Researcher: How does the starting design, a 94-residue minibinder, sit on its target, the ferric uptake regulation protein from Acinetobacter?

Starting design: QEFDEAQNEFMKKARDLIQDLMPDVMEKAMDEIQEENEDDDDDDEDEEKLNKKFFKKFIKLAKEAFKDKKYKKKFKKRKLDFDDLIEAAKKLFQ

Target: MESNNLEEVVLNILKKAKMRATLPRIHVVQTLIEADKEITAYEIERKVAQKNSKNVYISTIYSSLRALEMAGVIQRFKIGDQQAYYSIKKQNGSIRLYCEECEKTYLLDNDNIEKDILDISKTRNISIKSFSVFIQIKCEECMEKKQN

This is the structural model for those sequences.
């Protein structure tokens, strides 16, 4: 009954990616859509467990994330040697800012940068299928902490 | 069995600590499993079997990673014993 809203959207996403719609995959994609930001595998596992009367293995979450990433449904975003963050993959790619000091992540919407990246294919004999840009920053809050 | 609820809460605490302290090692463990099983026609996979393989790989990688002062400082800052946490993790994911 209530499965015809978000679940139908998720099932269509998985079908377009030619993936079998296992329960873990459905739950992971639902969680990422609802979060509407980059989150860690731990956060995904907690949210899936909260909605599910059955415990879920973190290894099942990671395995689902790997399959979804390989199929292009989600994007893995790793900053340095820290943990990875995950989000629904944007059609053309993503540009993200990460403050290493406070660990906040920001999605940068910049059509000019995105266009310049995609235009690389117009001056080279290549085809860009997707891109992911991560920019390490010191955010405004952390800049204000300069005491010495 | 009648202590499963209390044991589940303890397991969640130990799991949370591992994920907080060494999430990069967990990522690497699954990456290595994926690279070893490129022909994973395992949509009907046994989740328990995968989970045991995952943590066996994680334990091995975590012991190597703990040789790095970065992780030793993390554990010391939290006043946590690496060997105790790994032993607890083994019991959680048997």
């Amino acid at each position: 009954m209530e499965s015809n809203n978000l679940e139908e959207v998720v099932l269509n996403i998985l079908k377009k990616a030619k993936m079998r719609a296992t329960l873990p995959r459905i739950h992971v994609v639902q969680t990422l859509i609802e979060a509407d930001k980059e989150i860690t595998a731990y956060e995904i596992e907690r949210k899936v467990a909260q909605k599910n009367s059955k415990n879920v293995y973190i290894s099942t979450i990671y395995s689902s994330l790997r399959a979804l990433e390989m199929a292009g449904v989600i994007q893995r975003f790793k900053i340095g040697d820290q943990q990875a963050y995950y989000s629904i993959k944007k059609q053309n790619g993503s540009i993200r800012l990460y403050c290493e000091e406070c660990e906040k992540t920001y999605l940068l919407d910049n059509d000019n940068i995105e266009k310049d990246i995609l235009d690389i294919s117009k001056t080279r004999n290549i085809s860009i299928k997707s891109f992911s840009v991560f920019i390490q920053i010191k955010c405004e809050e952390c800049m204000e902490k300069k005491q010495n | 069995q009648e202590f499963d609820e209390a044991q589940n809460e303890f397991m969640k605490k130990a799991r949370d600590l591992i994920q907080d302290l060494m999430p990069d090692v967990m990522e690497k463990a699954m990456d290595e499993i994926q690279e070893e099983n490129e022909d994973d026609d395992d949509d009907d996979e046994d989740e328990e079997k995968l989970n045991k393989k995952f943590f066996k790989k994680f334990i091995k990688l975590a012991k190597e990673a703990f040789k790095d002062k970065k992780y030793k400082k993390k554990f010391k800052k939290r006043k946590l014993d690496f060997d105790d946490l790994i032993e607890a993790a083994k019991k959680l994911f048997q």

Modeller: Every structure and outcome here is a computational prediction, not an assay result. The binder's first helix lies against target Tyr42. Its second sets Met30 against target Tyr62, and its acidic Glu27 and Asp31 against target Arg66 and Arg76. Its third covers target Tyr57, Ile58 and Ser59.

Researcher: Binder Met30 touches target Ser59, Tyr62 and Ser63, and binder Glu47 touches target Tyr57. How does a design with phenylalanine in place of Met30 and aspartate in place of Glu47 compare with the start?

Modeller: It is predicted to fall short. The ring trades target Ser59 for Arg66, while aspartate keeps target Tyr57. Binder Glu27 loses a backbone hydrogen bond to target Arg66, perhaps through crowding, though either edit could be responsible.

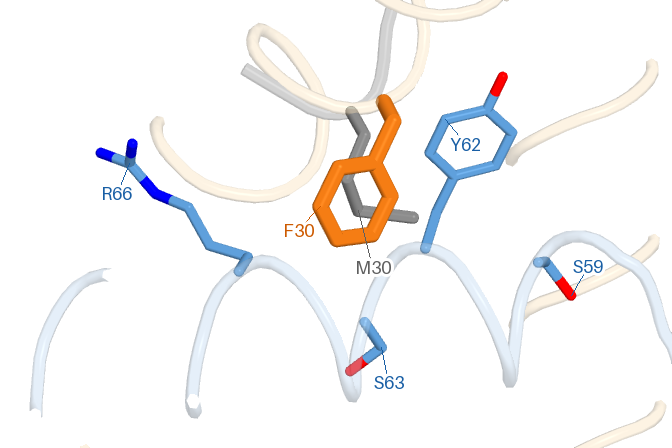
Phenylalanine (orange) in place of Met30 (gray), with target Ser59, Tyr62, Ser63 and Arg66 (blue). These views use one predicted model apiece and draw its polar contacts as dashes; the text goes by what most predictions agree on, which may be fewer bonds.

Researcher: Binder Gln19 touches target Tyr42 and Ile58, and binder Asp31 pairs with target Arg66 and Arg76. Is methionine in place of each a downgrade?

Modeller: Yes, a large predicted downgrade. Binder Met19 keeps its partners, but Met31 only grazes target Arg76, and binder Glu27 loses its salt bridge to target Arg66. Removing charge beside those arginines may contribute.

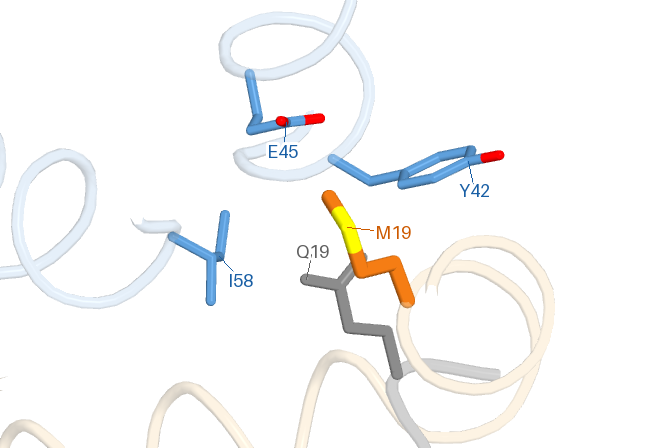
Methionine in place of Gln19, with target Tyr42, Glu45 and Ile58.

Researcher: With valine in place of Met30, which touches target Ser59, Tyr62 and Ser63, is modelled binding tighter or looser?

Modeller: Far looser, as modelled. Valine reaches only target Tyr62, and neighbouring salt bridges break. It is probably too short to span this patch.

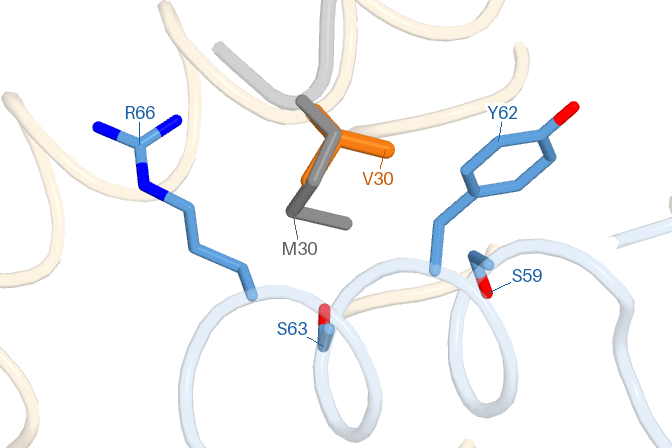
Valine in place of Met30, with target Ser59, Tyr62, Ser63 and Arg66.

Researcher: Binder Arg15 pairs with target Glu45, and binder Gln19 touches target Tyr42 and Ile58. How does isoleucine in place of Arg15, with arginine in place of Gln19, compare?

Modeller: It is predicted to fall far short. No reliable pose emerges, so contacts cannot explain why.

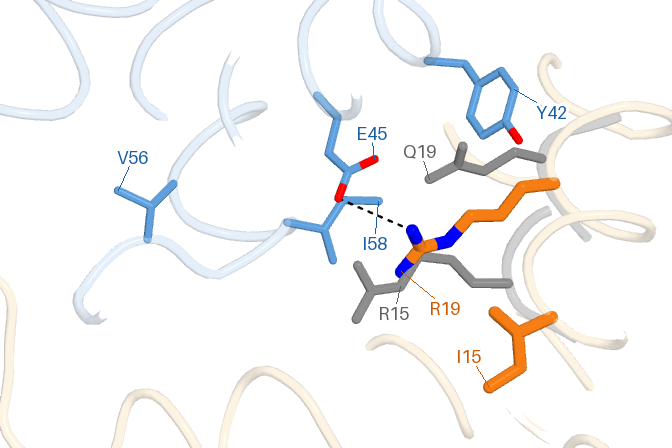
Isoleucine in place of Arg15 and arginine in place of Gln19, with target Tyr42, Glu45 and Ile58.

Researcher: Pro23, in a binder loop, rests against target Gln83. Is tyrosine in place of Pro23 a downgrade?

Modeller: Yes, a computed downgrade. Tyrosine touches target Gln82 and Gln83 and hydrogen bonds to target Asp81's backbone, but binder Glu27 loses contact with target Tyr62. Proline's rigidity may matter more than the added contacts.

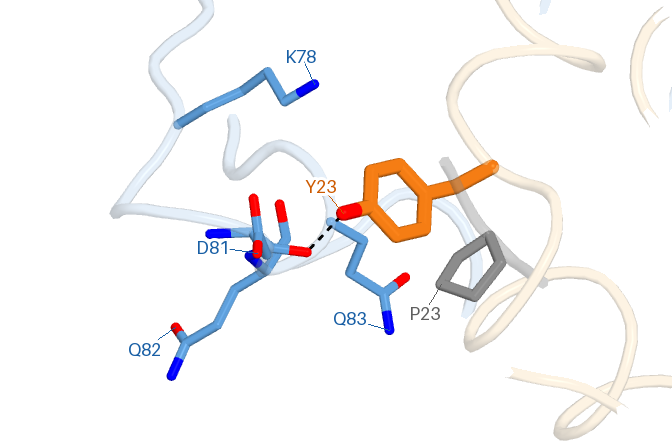
Tyrosine in place of Pro23, with target Asp81, Gln82 and Gln83.

Researcher: Asp43, in another binder loop, pairs with target Arg25. Does alanine in place of Asp43 tighten or loosen predicted binding?

Modeller: Neither; it is expected to bind about as well. Alanine merely brushes target Arg20, so that salt bridge seems dispensable.

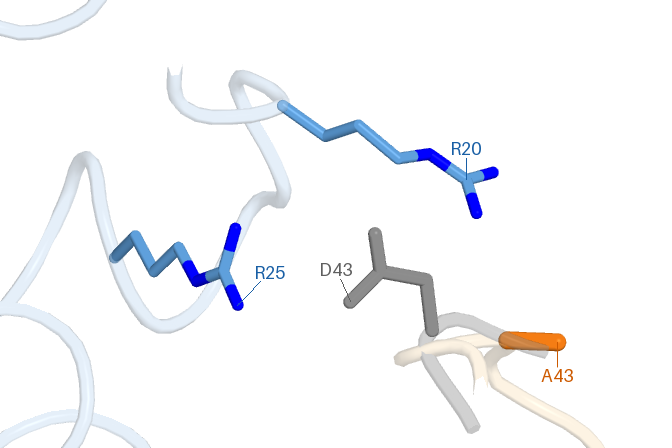
Alanine in place of Asp43, with target Arg20 and Arg25.

Researcher: The binder's own Glu45, in that loop, has no lasting target contact. How does glutamine in place of Glu45 compare?

Modeller: Its predicted affinity closely matches the start's. Binder Leu50 gains contact with target Ser59, but glutamine also finds no partner, which probably explains the tolerance.

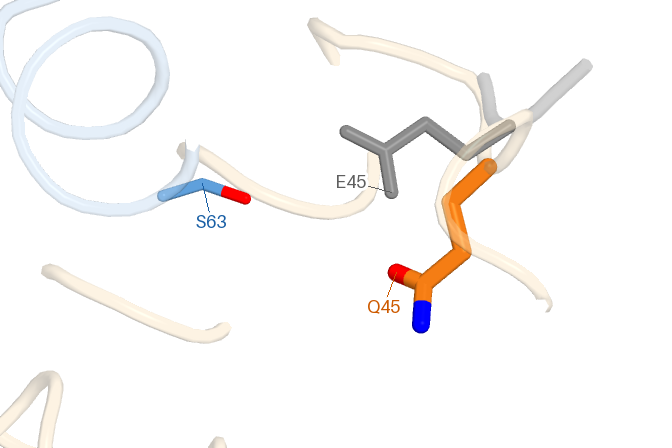
Glutamine in place of binder Glu45, with target Ser63.

Researcher: Binder Glu47 touches target Tyr57, and binder Leu50 grazes target Ser59 and Ser63. Is serine in place of Glu47, with glutamine in place of Leu50, a downgrade?

Modeller: Yes, a large one in the predictions. Serine only brushes target Tyr57 and Thr60, and glutamine grazes target Ser59. Poorer packing along the third helix is a plausible cause.

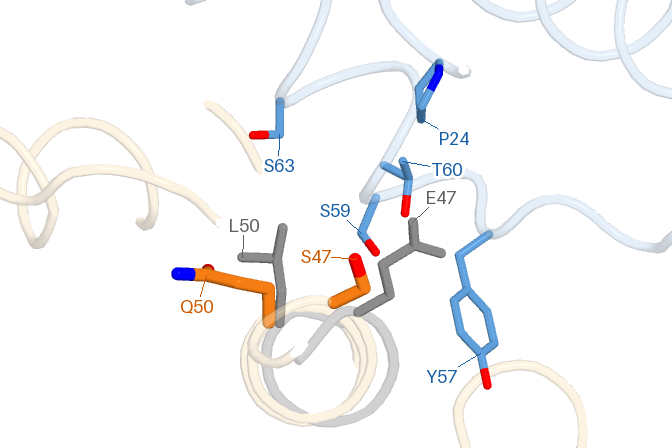
Serine in place of Glu47 and glutamine in place of Leu50, with target Tyr57, Ser59 and Thr60.

Researcher: Binder Asp31 pairs with target Arg66 and Arg76, and binder Asp43 with target Arg25. Does glycine in place of Asp31, with glutamate in place of Asp43, tighten or loosen modelled binding?

Modeller: Modelled binding is far looser. Glutamate pairs with target Arg20 and Arg25, but glycine holds nothing, and binder Glu27 loses its bonds to target Arg66 and Tyr86. The loop's gain apparently cannot offset the second helix's losses.

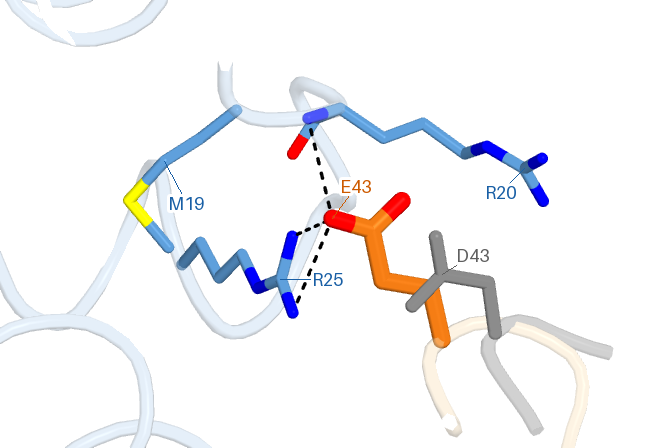
Glutamate in place of Asp43, with target Arg20 and Arg25.

Researcher: Binder Asp44 grazes target Arg20, and binder Glu47 touches target Tyr57. How does glutamine in place of Asp44, with leucine in place of Glu47, compare?

Modeller: Its computed affinity falls short. Glutamine has no lasting partner, leucine just brushes target Tyr57 and Thr60, and binder Glu27 loses its salt bridge to target Arg66. Any of these losses could contribute.

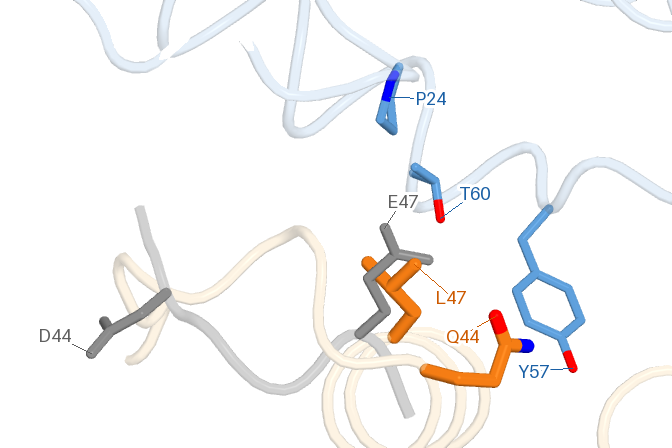
Glutamine in place of Asp44 and leucine in place of Glu47, with target Pro24, Tyr57 and Thr60.

Researcher: Binder Gln34 touches target Arg66, and binder Glu47 touches target Tyr57. Is lysine in place of Gln34, with leucine in place of Glu47, a downgrade?

Modeller: Yes, a predicted downgrade. Both contacts persist, but binder Glu27 loses its bonds to target Arg66. Lysine may repel that arginine, though neither edit is isolated.

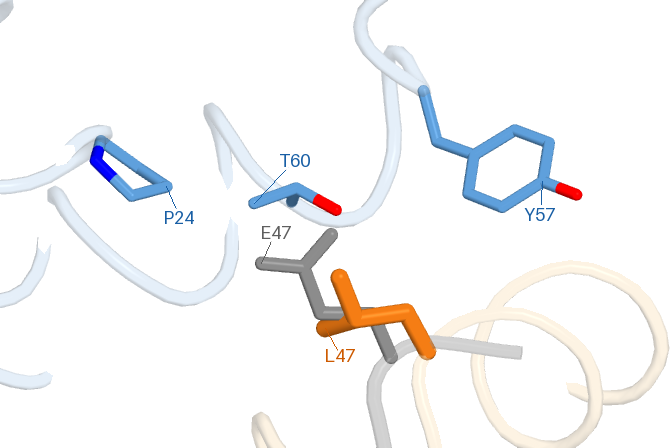
Leucine in place of Glu47, with target Pro24, Tyr57 and Thr60.

Researcher: With tyrosine in place of Asp43, the partner of target Arg25, is predicted binding tighter or looser?

Modeller: Neither; predicted binding is about equal, so the start remains the best design so far. Tyrosine skims target Arg20 and Ser63, again suggesting that this position needs no charge.

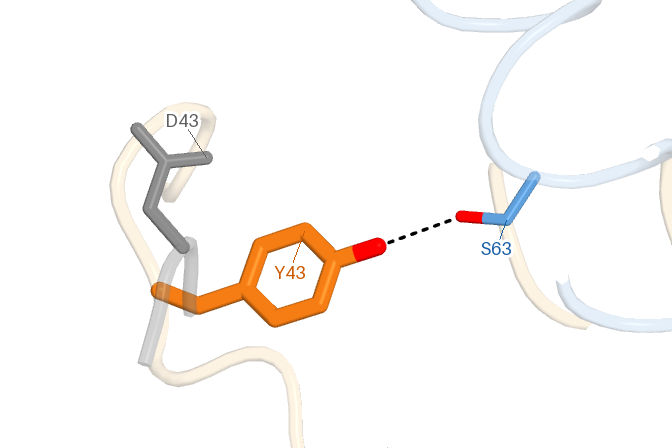
Tyrosine in place of Asp43, with target Ser63 and the old binder overlaid on the new pose.

Researcher: In the binder's third helix, Glu48 grazes target Tyr57, while binder Ala62 has no lasting contact. How does lysine in place of Glu48, with serine in place of Ala62, compare?

Modeller: It is predicted to outperform the start, and both edits carry forward. Lysine lies against target Tyr57, while serine stays unengaged. The pose shifts: binder Arg15 gains target Tyr42 and Arg46, and binder Gln19 hydrogen bonds to target Gln83, which binder Pro23 leaves. Lysine's long, positive side chain may suit the aromatic ring, but the gain belongs to the pair.

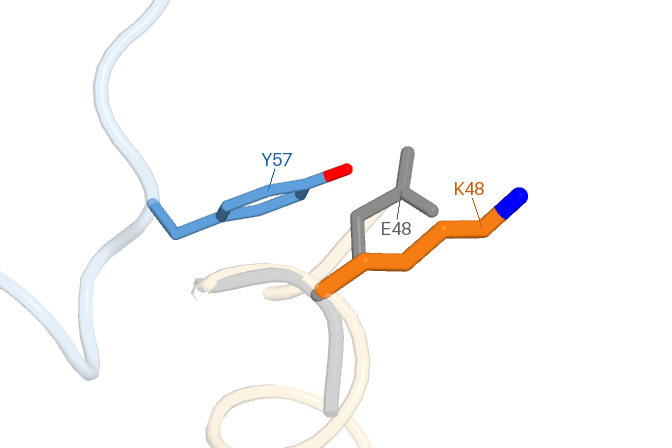
Lysine in place of Glu48, with target Tyr57.

Researcher: Binder Met30 now touches target Ser59, Tyr62, Ser63 and Arg66. Is valine in place of Met30 a downgrade from the best design so far?

Modeller: Yes, again a large predicted downgrade. The pose shifts, valine retains only target Tyr62 and Arg66, and binder Glu27 loses its bonds to that arginine. Reach again seems important.

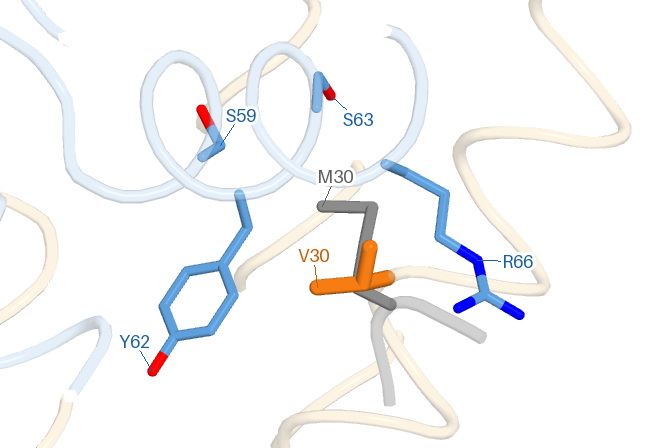
Valine in place of Met30, with target Ser59, Tyr62, Ser63 and Arg66.

Researcher: Binder Glu47 still touches target Tyr57. Does proline in place of Glu47 tighten or loosen computed binding?

Modeller: Computed binding is tighter, making this the best design so far. Proline keeps target Tyr57, binder Pro23 regains target Gln83, and binder Asp43 settles against target Arg20. Proline often suits a helix's first turn and may steady the third helix against the ring.

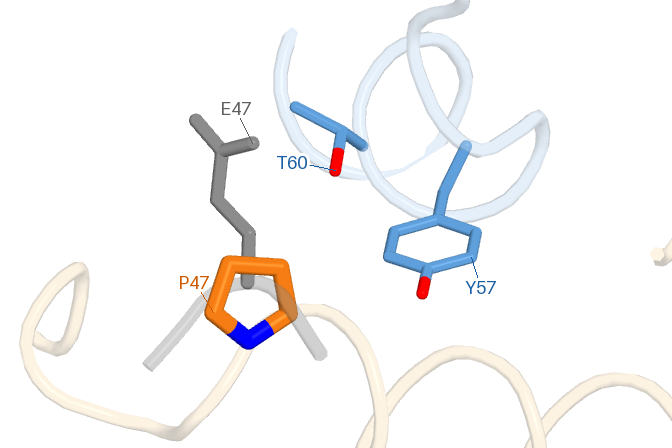
Proline in place of Glu47, with target Tyr57 and Thr60.

Researcher: Binder Pro47 and Lys48 both touch target Tyr57. How does lysine in place of Pro47, with isoleucine in place of Lys48, compare?

Modeller: It is predicted to fall far short of the best design so far. Disrupted packing at that tyrosine is possible, but there is no dependable pose to show it.

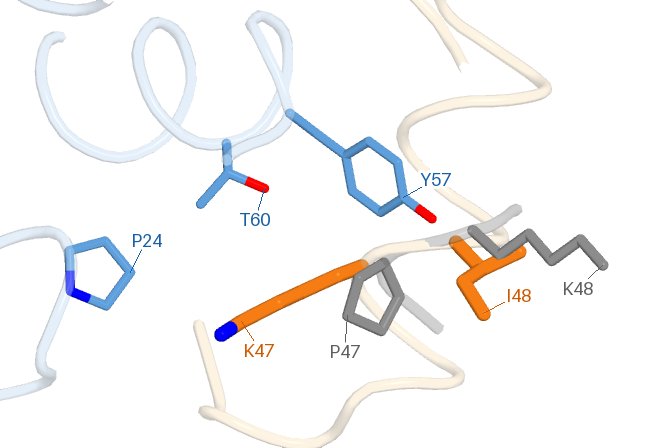
Lysine in place of Pro47 and isoleucine in place of Lys48, with target Pro24, Tyr57 and Thr60.

Researcher: Is asparagine in place of Pro23, which touches target Gln83, a downgrade?

Modeller: Yes, a large modelled downgrade. Asparagine only skims target Gln82, Gln83 and Ala84, and the first helix loses contacts with target Tyr42, Glu45 and Arg46. Proline probably helps keep the flanking helices aligned.

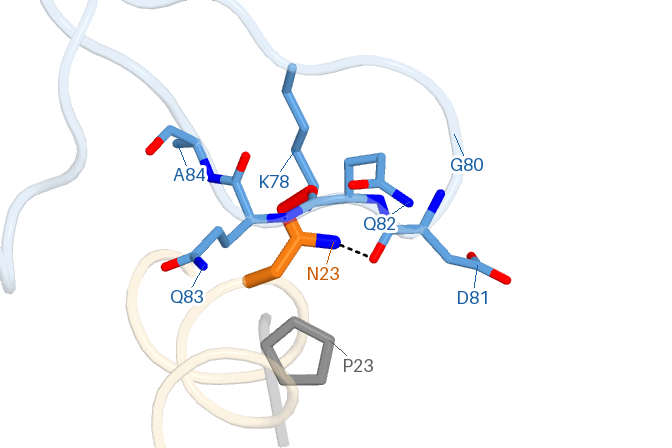
Asparagine in place of Pro23, with target Gln82, Gln83 and Ala84 and the old binder overlaid on the new pose.

Researcher: Binder Met22, in the same loop, grazes target Tyr42. Does lysine in place of Met22 tighten or loosen predicted binding?

Modeller: Predicted binding is far looser. Lysine finds no lasting partner, binder Ile18 leaves target Tyr42, and binder Arg15 leaves target Arg46. Methionine's slight contact hardly explains this; it may support the binder's own fold.

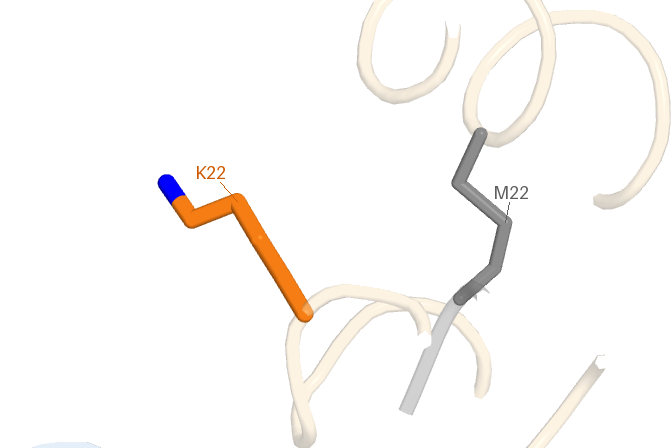
Lysine in place of Met22, with the old binder overlaid on the new pose and no target residue near enough to draw.

Researcher: Which design is best overall?

Modeller: The one with proline in place of Glu47, lysine in place of Glu48 and serine in place of Ala62. It is predicted to bind far better than the start, with a confidently modelled interface.

Final design: QEFDEAQNEFMKKARDLIQDLMPDVMEKAMDEIQEENEDDDDDDEDPKKLNKKFFKKFIKLSKEAFKDKKYKKKFKKRKLDFDDLIEAAKKLFQ

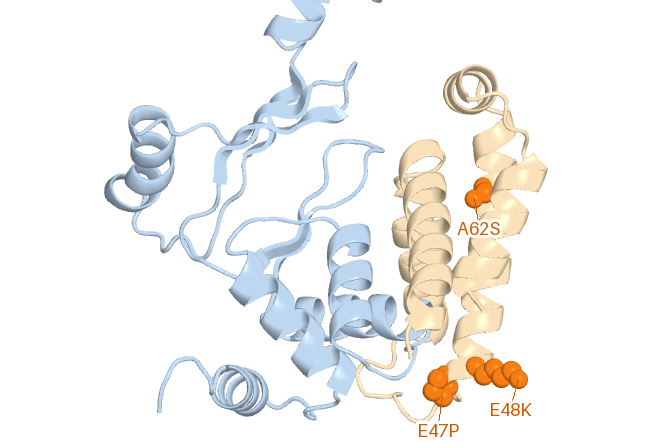
The final complex, with the target pale blue, the binder pale orange and side chains that differ from the start as orange spheres.

Researcher: What does this target want from a binder?

Modeller: The predictions favor acidic side chains at binder positions 27 and 31, facing target Arg66 and Arg76, and a long, flexible methionine at binder position 30, across target Ser59, Tyr62 and Ser63. Against target Tyr57 they favor binder Pro47 and Lys48, although the lysine's gain is seen only alongside binder Ser62.

In the modelled interface, binder Arg15 pairs with target Glu45, and binder Ile18, Gln19 and Met26 meet target Tyr42. Binder Asn51 hydrogen bonds to target Ser59, and binder Phe54 covers target Ile58 and Tyr62, though no edit probes those two.

The predictions also favor keeping binder Met22 and Pro23, while binder loop positions 43 and 45 tolerate the single edits tried. They argue against valine at binder position 30, and against edits that pull binder Glu27 from target Arg66, a loss shared by many of the poorer designs.